An arginine on a β-strand of PhnG, a protein of the bacterial phosphonate C-P lyase system, meets the starting minibinder with its charge, its hydrogen bonding and its long stem. Nearby, the target offers a sheet rich in methionines, valines and aromatic rings, with a helix alongside.

Target: MSNEHPVPSEQTAEQQSRRRWMSVLSKADFPDLDALWGNLPSKPAWTVVRPPEIGMVMVRGRAGGSGGRFNLGEMTVTRCAVQLDDGALGFGYVMGRNKPHAELAAVVDAMMQTPSRRDTLERVLIAPLSLRHDARTDQRGRKAASTKVEFFTVVRGS

Starting binder: SIKIILKILVESLFWALSELVDAKETLEKLYEYAKDEENKKFIIEVAKKEKEKELKAIEEIKEKEGEKTAKAYENSFAGIAIALYNELIEKLEQ

Computed backbone of the complex, before any changes:
Amino acid sequence: MSNEHPVPSEQTAEQQSRRRWMSVLSKADFPDLDALWGNLPSKPAWTVVRPPEIGMVMVRGRAGGSGGRFNLGEMTVTRCAVQLDDGALGFGYVMGRNKPHAELAAVVDAMMQTPSRRDTLERVLIAPLSLRHDARTDQRGRKAASTKVEFFTVVRGS
Amino acid sequence: SIKIILKILVESLFWALSELVDAKETLEKLYEYAKDEENKKFIIEVAKKEKEKELKAIEEIKEKEGEKTAKAYENSFAGIAIALYNELIEKLEQ
């Protein structure tokens, strides 16, 4: 199959899909992720390749209760890399300091790279997590009308 | 201090495939800071250290898990991060 390299500002369809599920896993409520994971009928074994490591990144955020301003902010993140028993590598990088969250995110990322698993995991795990995140964001938005400070993730590429 | 900000910005490039970090915006900020010669020198030093950290991780994975696993790790996010560090270093050393 011939390869076409993307322009640096553009991504392949596969890269875009992976960025999406990684973002969903990154922002997920860990109890929700853990519960959905626990309900999966079949789980692979894995080895930790890079142990969970806590770090910081610079993101654009919103400051104060007045809204409308964007500032660079520091965000704590945790990253992990694992390899499944079939050789697939996964990366987890999640918001916050939760090391089990990062490890489980890495496992799910690796599983999502297996085509026969992808559609099922999307329906039973990724999409539900995305919907729950959107619901929490909408609820916090309605409460923020009372001038409550929130943390935001900066939209990339703008 | 400015060095802390620069270090975090360079390290943020590893996370560029997440929606948490915009690689283009981060590189543009680093290029702007690099107009100061002391900042430029520091940015290059940090980028080289972060690149070497990933290269060392690849070698450690090769020793512990074998060459097939190391190549898979290198062909993943680690390789993209190394490419971004190379781009940054090459741009600033011109």

None of these binders has been made or tested; structures and binding effects alike are predictions. That arginine is the target's Arg50. Every substitution is in the binder, and each round is compared with the baseline, the best design so far.

Q: Binder Val21, in a loop, rests against target Val57, while Tyr73, on helix 4, hydrogen-bonds to target Arg50 and lies against it and Phe91. Does V21Q with Y73F weaken or strengthen the predicted association?

A: It weakens it, so the baseline stays. No reliable bound arrangement emerges, leaving no new contacts to inspect. Phenylalanine lacks the hydroxyl for the bond to Arg50, and glutamine is a polar neighbour for a valine, so either could be responsible.

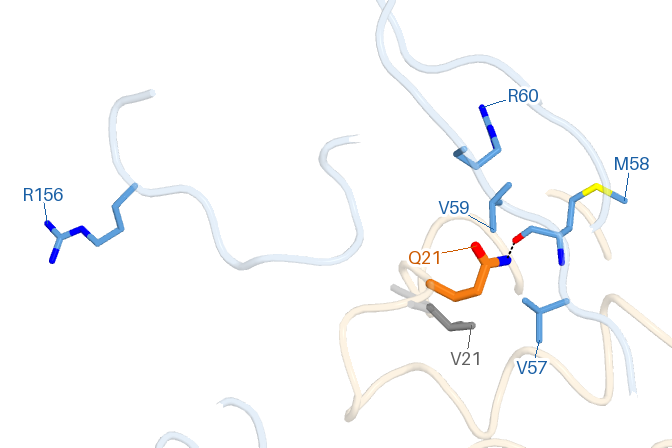
V21Q near target Val57 and Met58, with the old side chain in gray, the new one in orange and target residues in blue. Dashes in these pictures mark polar contacts in a single prediction; the text counts only contacts that most of the models share.

Q: Binder Phe77, on helix 5, touches target Met22, Phe91 and Tyr93. Which direction does the predicted affinity move with F77L?

A: Nowhere much, and the baseline stands. Leucine loses Met22 but still reaches the target's aromatic rings, suggesting that this position needs no ring of its own.

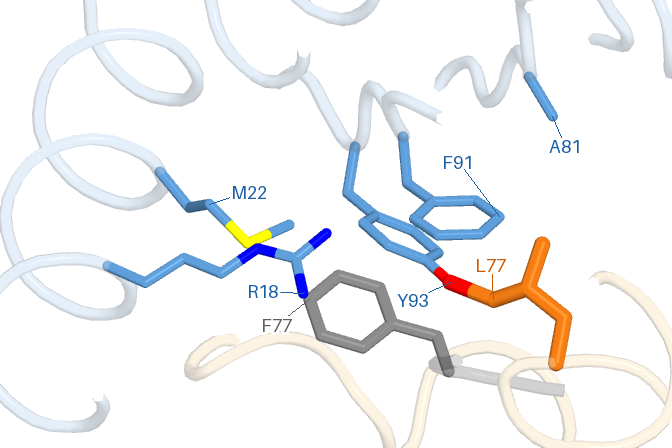
F77L beside target Met22, Phe91 and Tyr93.

Q: Binder Ile8, on helix 1, lies along target Met56, Val57 and Met58. How would you characterise the impact of I8L on the bound state?

A: Its modelled stability is essentially unaltered, and Ile8 stays. Leucine keeps the methionines and lets go of Val57, while binder Glu25 settles against target Arg60. This greasy patch appears to accept either shape.

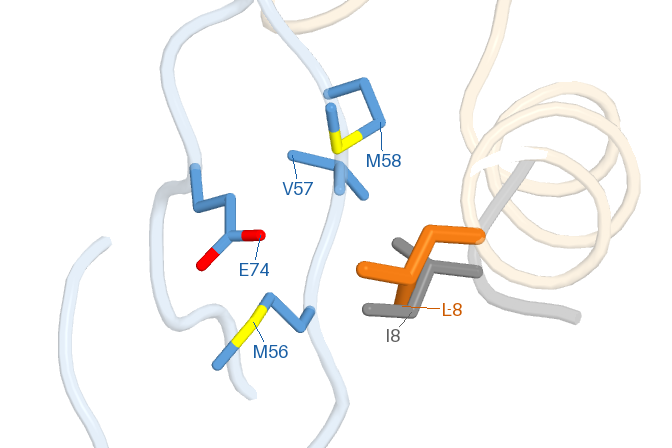
I8L against target Met56, Val57 and Met58.

Q: Binder Glu19, in the loop after helix 1, hydrogen-bonds to target Ser23 and forms a salt bridge with Lys27. Binder Ala72, on helix 4, just grazes target Leu89. True or false: E19P with A72Q would cost some binding.

A: False; predicted binding improves, and both substitutions enter the baseline. Proline trades the polar contacts for a seat against target Met22 and Ser23. Glutamine hydrogen-bonds to target Gln83 and the backbone of Gly87. A stiffer loop and a longer polar reach could each help, but their shares cannot be separated.

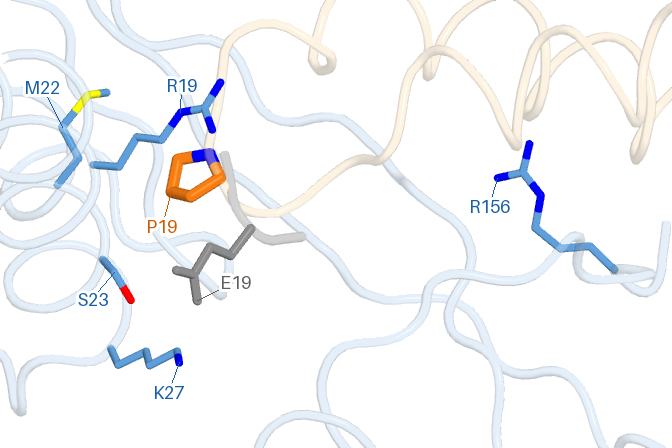
E19P beside target Met22, Ser23 and Lys27.

Q: Binder Ile4, on helix 1, has no lasting contact with the target, and the loop's Ser18 touches target Tyr93. Would a variant with I4D and S18V bind less well than the baseline?

A: Yes, it is predicted to bind less well, and is dropped. Aspartate brushes target Glu74, and valine meets Met22 and Tyr93. The binder shifts, parting its Leu9 from target Met58 and its Glu54 from target Arg79. Like charges near Glu74, or a branched side chain crowding the loop, may be the cause.

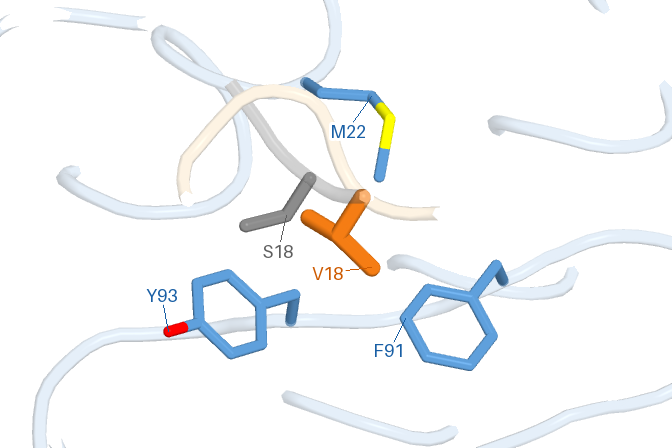
S18V near target Met22, Phe91 and Tyr93.

Q: Binder Glu54, on helix 3, forms salt bridges with target Arg50 and Arg79, and binder Tyr73 still engages Arg50 and Phe91. Does E54L with Y73R weaken or strengthen the predicted association?

A: It weakens it greatly, and the baseline holds. The variant cannot be placed on the target with confidence. Removing an acid and adding a positive charge beside the target's arginines plausibly turns attraction into repulsion.

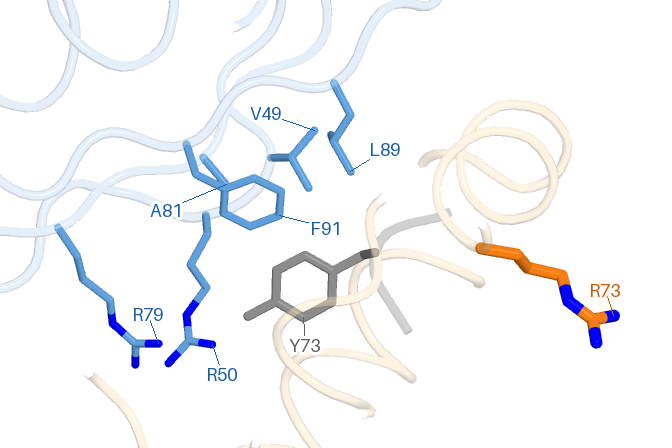
Y73R, laid onto the earlier design's pose, near target Arg50, Arg79 and Phe91.

Q: Binder Leu9, on helix 1, leans on target Met58, while the loop's Leu20 skims target Ser26, Val77, Tyr93, Met95 and Phe151. Which direction does the computed affinity move with L9E and L20Y?

A: Downward, so neither is kept. Glutamate retains Met58 and adds a salt bridge to target Arg60, and tyrosine rests on Tyr93. However, the binder moves, and its Trp15 leaves target Val57 and Val77 while gaining Phe91. The salt bridge may not repay that disturbed packing.

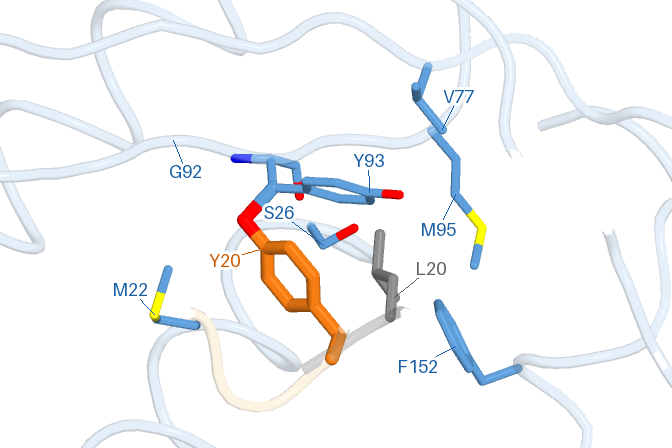
L20Y among target Ser26, Val77, Tyr93 and Met95.

Q: On binder helix 1, Ile8 touches target Met56 and Met58, and Trp15 spreads across target Val57, Val77, Thr78, Arg79 and Tyr93. How would you characterise the impact of I8Y with W15E?

A: The modelled bound state is severely destabilised, and the pair is discarded. No trustworthy pose remains. Putting a small, charged side chain in a largely hydrophobic site is the likely problem, though tyrosine's bulk at position 8 could contribute.

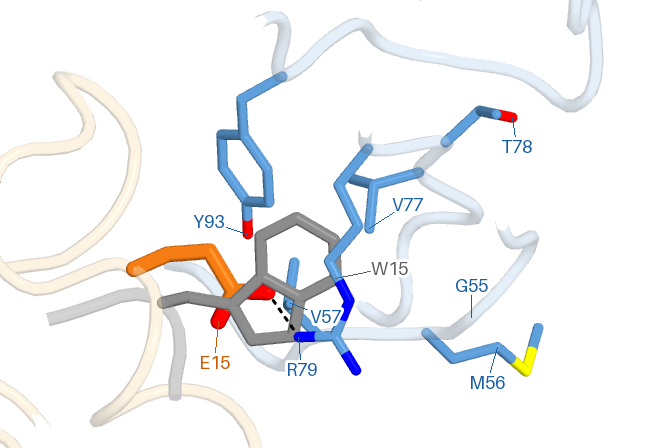
W15E among target Val57, Val77, Arg79 and Tyr93.

Q: Binder Leu20 makes only glancing contacts, and Ser76, in the loop after helix 4, sits against target Phe91. True or false: L20W with S76I would cost some binding.

A: True, predicted binding is lost, and the baseline is unchanged. Tryptophan contacts target Ser26, Met75, Val77, Tyr93, Val94 and Met95, and isoleucine keeps Phe91. Yet the pose shifts, separating binder Pro19 from target Met22 and binder Glu54 from target Arg79. The added bulk seems to make room at the expense of other contacts.

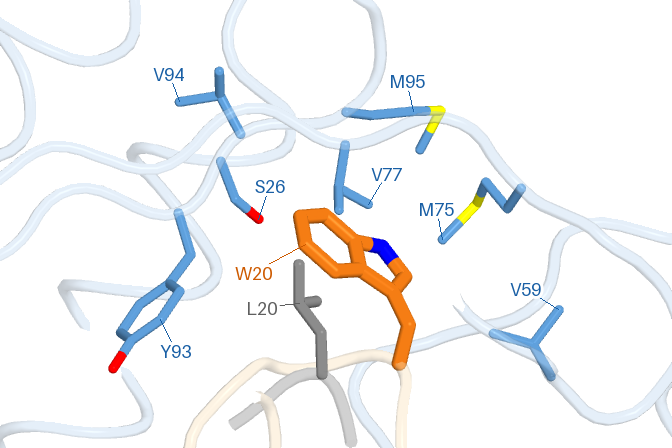
L20W against target Ser26, Met75, Val77, Tyr93 and Met95.

Q: Binder Ile4 still lacks a steady partner, and Phe77 now lies against target Phe91 and Tyr93. Would a variant with I4R and F77E bind less well than the baseline?

A: No, it is predicted to bind far better, and becomes the baseline. Arginine forms a salt bridge with target Glu74, and glutamate pairs with target Arg18 while still touching Phe91. Binder Ser12 also gains contact with target Val57 and a hydrogen bond to the backbone of Met58, and binder Leu20 settles on target Met95. Complementary charges at separate spots probably seat the binder better, though neither substitution is tried alone.

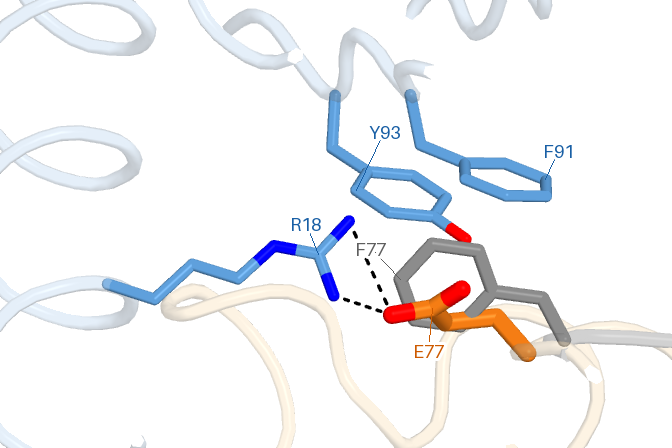
F77E beside target Arg18, Phe91 and Tyr93.

Q: Binder Ile8 now contacts target Met56, Val57, Met58 and Glu74, and Glu25, on helix 2, forms a salt bridge with target Arg60. Does I8K with E25Q weaken or strengthen the predicted association?

A: It weakens it, so both are set aside. Lysine pairs with Glu74 but abandons Met56 and Val57, and glutamine hardly reaches Arg60. Binder Ile5 and Ser12 lose packing too, and binder Lys53 loses its salt bridge to target Glu53. Another charge near Glu74 apparently cannot cover these losses.

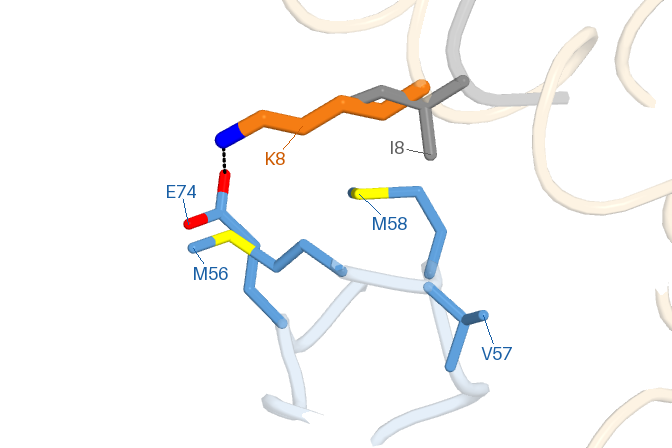
I8K near target Met56, Val57, Met58 and Glu74.

Q: Binder Glu65, on helix 3, lightly brushes target Thr47 and Val48. Which direction does the predicted affinity move with E65L?

A: Upward, and Leu65 joins the baseline. It nestles against target Thr47 and Val49. This lone substitution earns the credit, probably because leucine covers that strand without the cost of pulling a charge out of water.

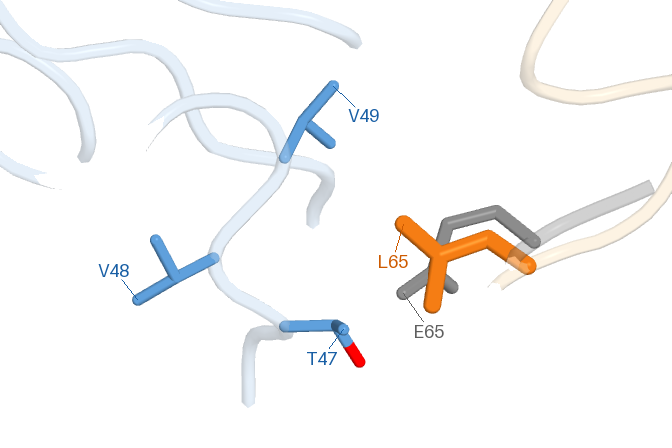
E65L alongside target Thr47, Val48 and Val49.

Q: Binder Leu27, on helix 2, makes no consistent target contact, and Tyr73 keeps its hold on target Arg50 and Phe91. How would you characterise the impact of L27E with Y73W?

A: The predicted bound state is strongly destabilised, and the baseline stays. Tryptophan adds contact with target Val49, Ala81 and Leu89 but loses the hydrogen bond to Arg50, and binder Ala57 and Ile61 come away from that arginine. The larger ring may disrupt the fit there. Binder Glu27 finds no target partner, but could unsettle the binder's own fold.

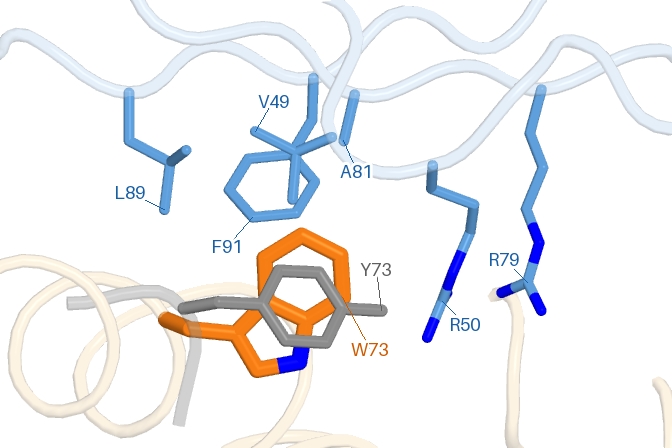
Y73W among target Val49, Arg50, Ala81, Leu89 and Phe91.

Q: Binder Trp15 still covers target Val57, Val77, Thr78, Arg79 and Tyr93. True or false: W15F would cost some binding.

A: False; predicted binding is about the same, and Trp15 remains. Phenylalanine keeps those partners except Thr78, while binder Leu20 slips off target Met95. A smaller aromatic ring seems enough for this site.

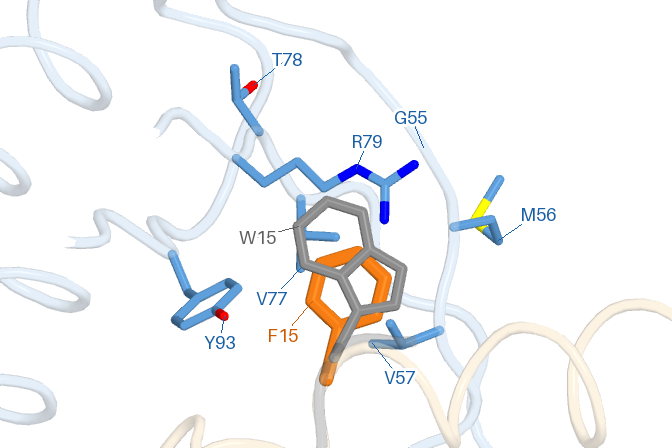
W15F among target Val57, Val77, Thr78, Arg79 and Tyr93.

Q: Binder Leu17, in the loop, grazes target Arg19, Met22 and Tyr93, and binder Leu65 rests on target Thr47 and Val49. Would a variant with L17N and L65H bind less well than the baseline?

A: No, it is expected to bind about as well, and the baseline stands. Asparagine only skims target Arg18 and Arg19. Histidine keeps Val49 and hydrogen-bonds to the backbone of target Val48, while binder Thr69 and Tyr73 pick up target Val49 and Leu89, respectively. Covering Val49 may matter more than having leucine itself at position 65.

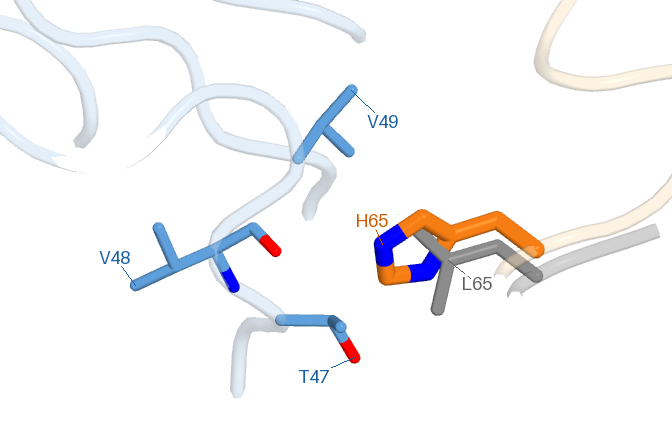
L65H alongside target Thr47, Val48 and Val49.

Q: Binder Glu32, on helix 2, has no regular partner on the target. Does E32D weaken or strengthen the predicted association?

A: It does neither, and Glu32 stays. Aspartate finds no partner either, as one might expect when shortening a side chain that is already unengaged.

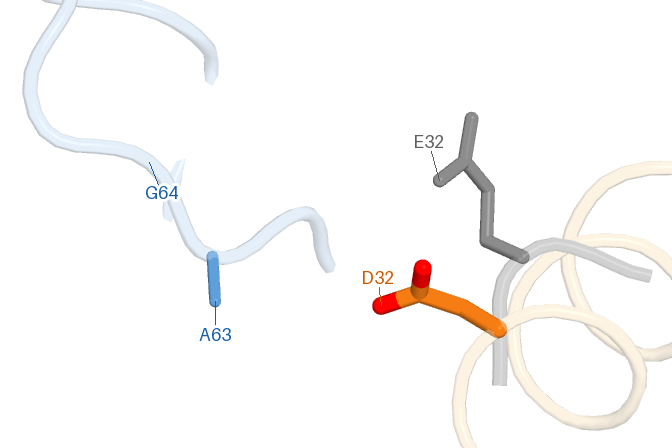
E32D with target Ala63 and Gly64.

The best design overall carries I4R, E19P, E65L, A72Q and F77E. It is predicted to bind far better than the start, with a confidently modelled interface.

Final binder: SIKRILKILVESLFWALSPLVDAKETLEKLYEYAKDEENKKFIIEVAKKEKEKELKAIEEIKEKLGEKTAKQYENSEAGIAIALYNELIEKLEQ

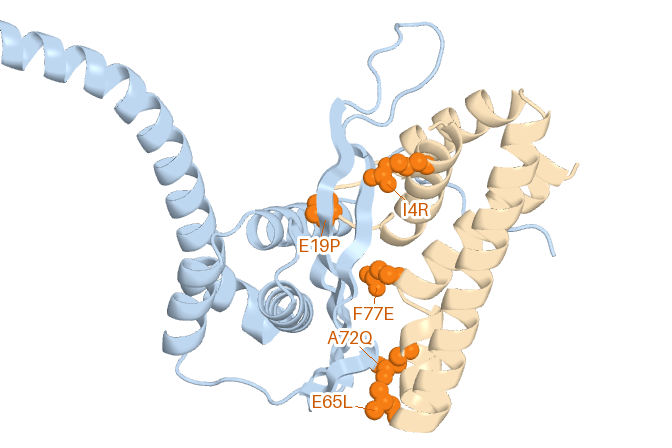
The whole final complex, with the target in pale blue, the binder in pale orange and side chains that differ from the start as orange spheres.

So what does PhnG want from a binder? The predictions favor a hydrophobic face on helix 1 over the target's sheet: isoleucine or leucine at position 8, Ile5 and Leu9 against target Met58, and tryptophan or phenylalanine at 15. Around target Arg50, they favor keeping the binder's acidic Glu54, nonpolar Ala57 and Ile61, and hydrogen-bonding Tyr73. Every variant replacing that tyrosine fares worse, although each carries another substitution too.

Beyond this core, the favored binder has a side chain at 65, such as leucine, that covers target Val49. Other gains come as pairs: proline at 19 with a hydrogen-bonding glutamine at 72, and a positive charge at 4 with a negative one at 77, facing target Glu74 and Arg18. Paired substitutions also caution against charges at binder positions 8, 9 and 15, added positive charge beside target Arg50, and large rings at binder position 20. A side chain that touches more of the target can still accompany weaker predicted binding when other contacts give way.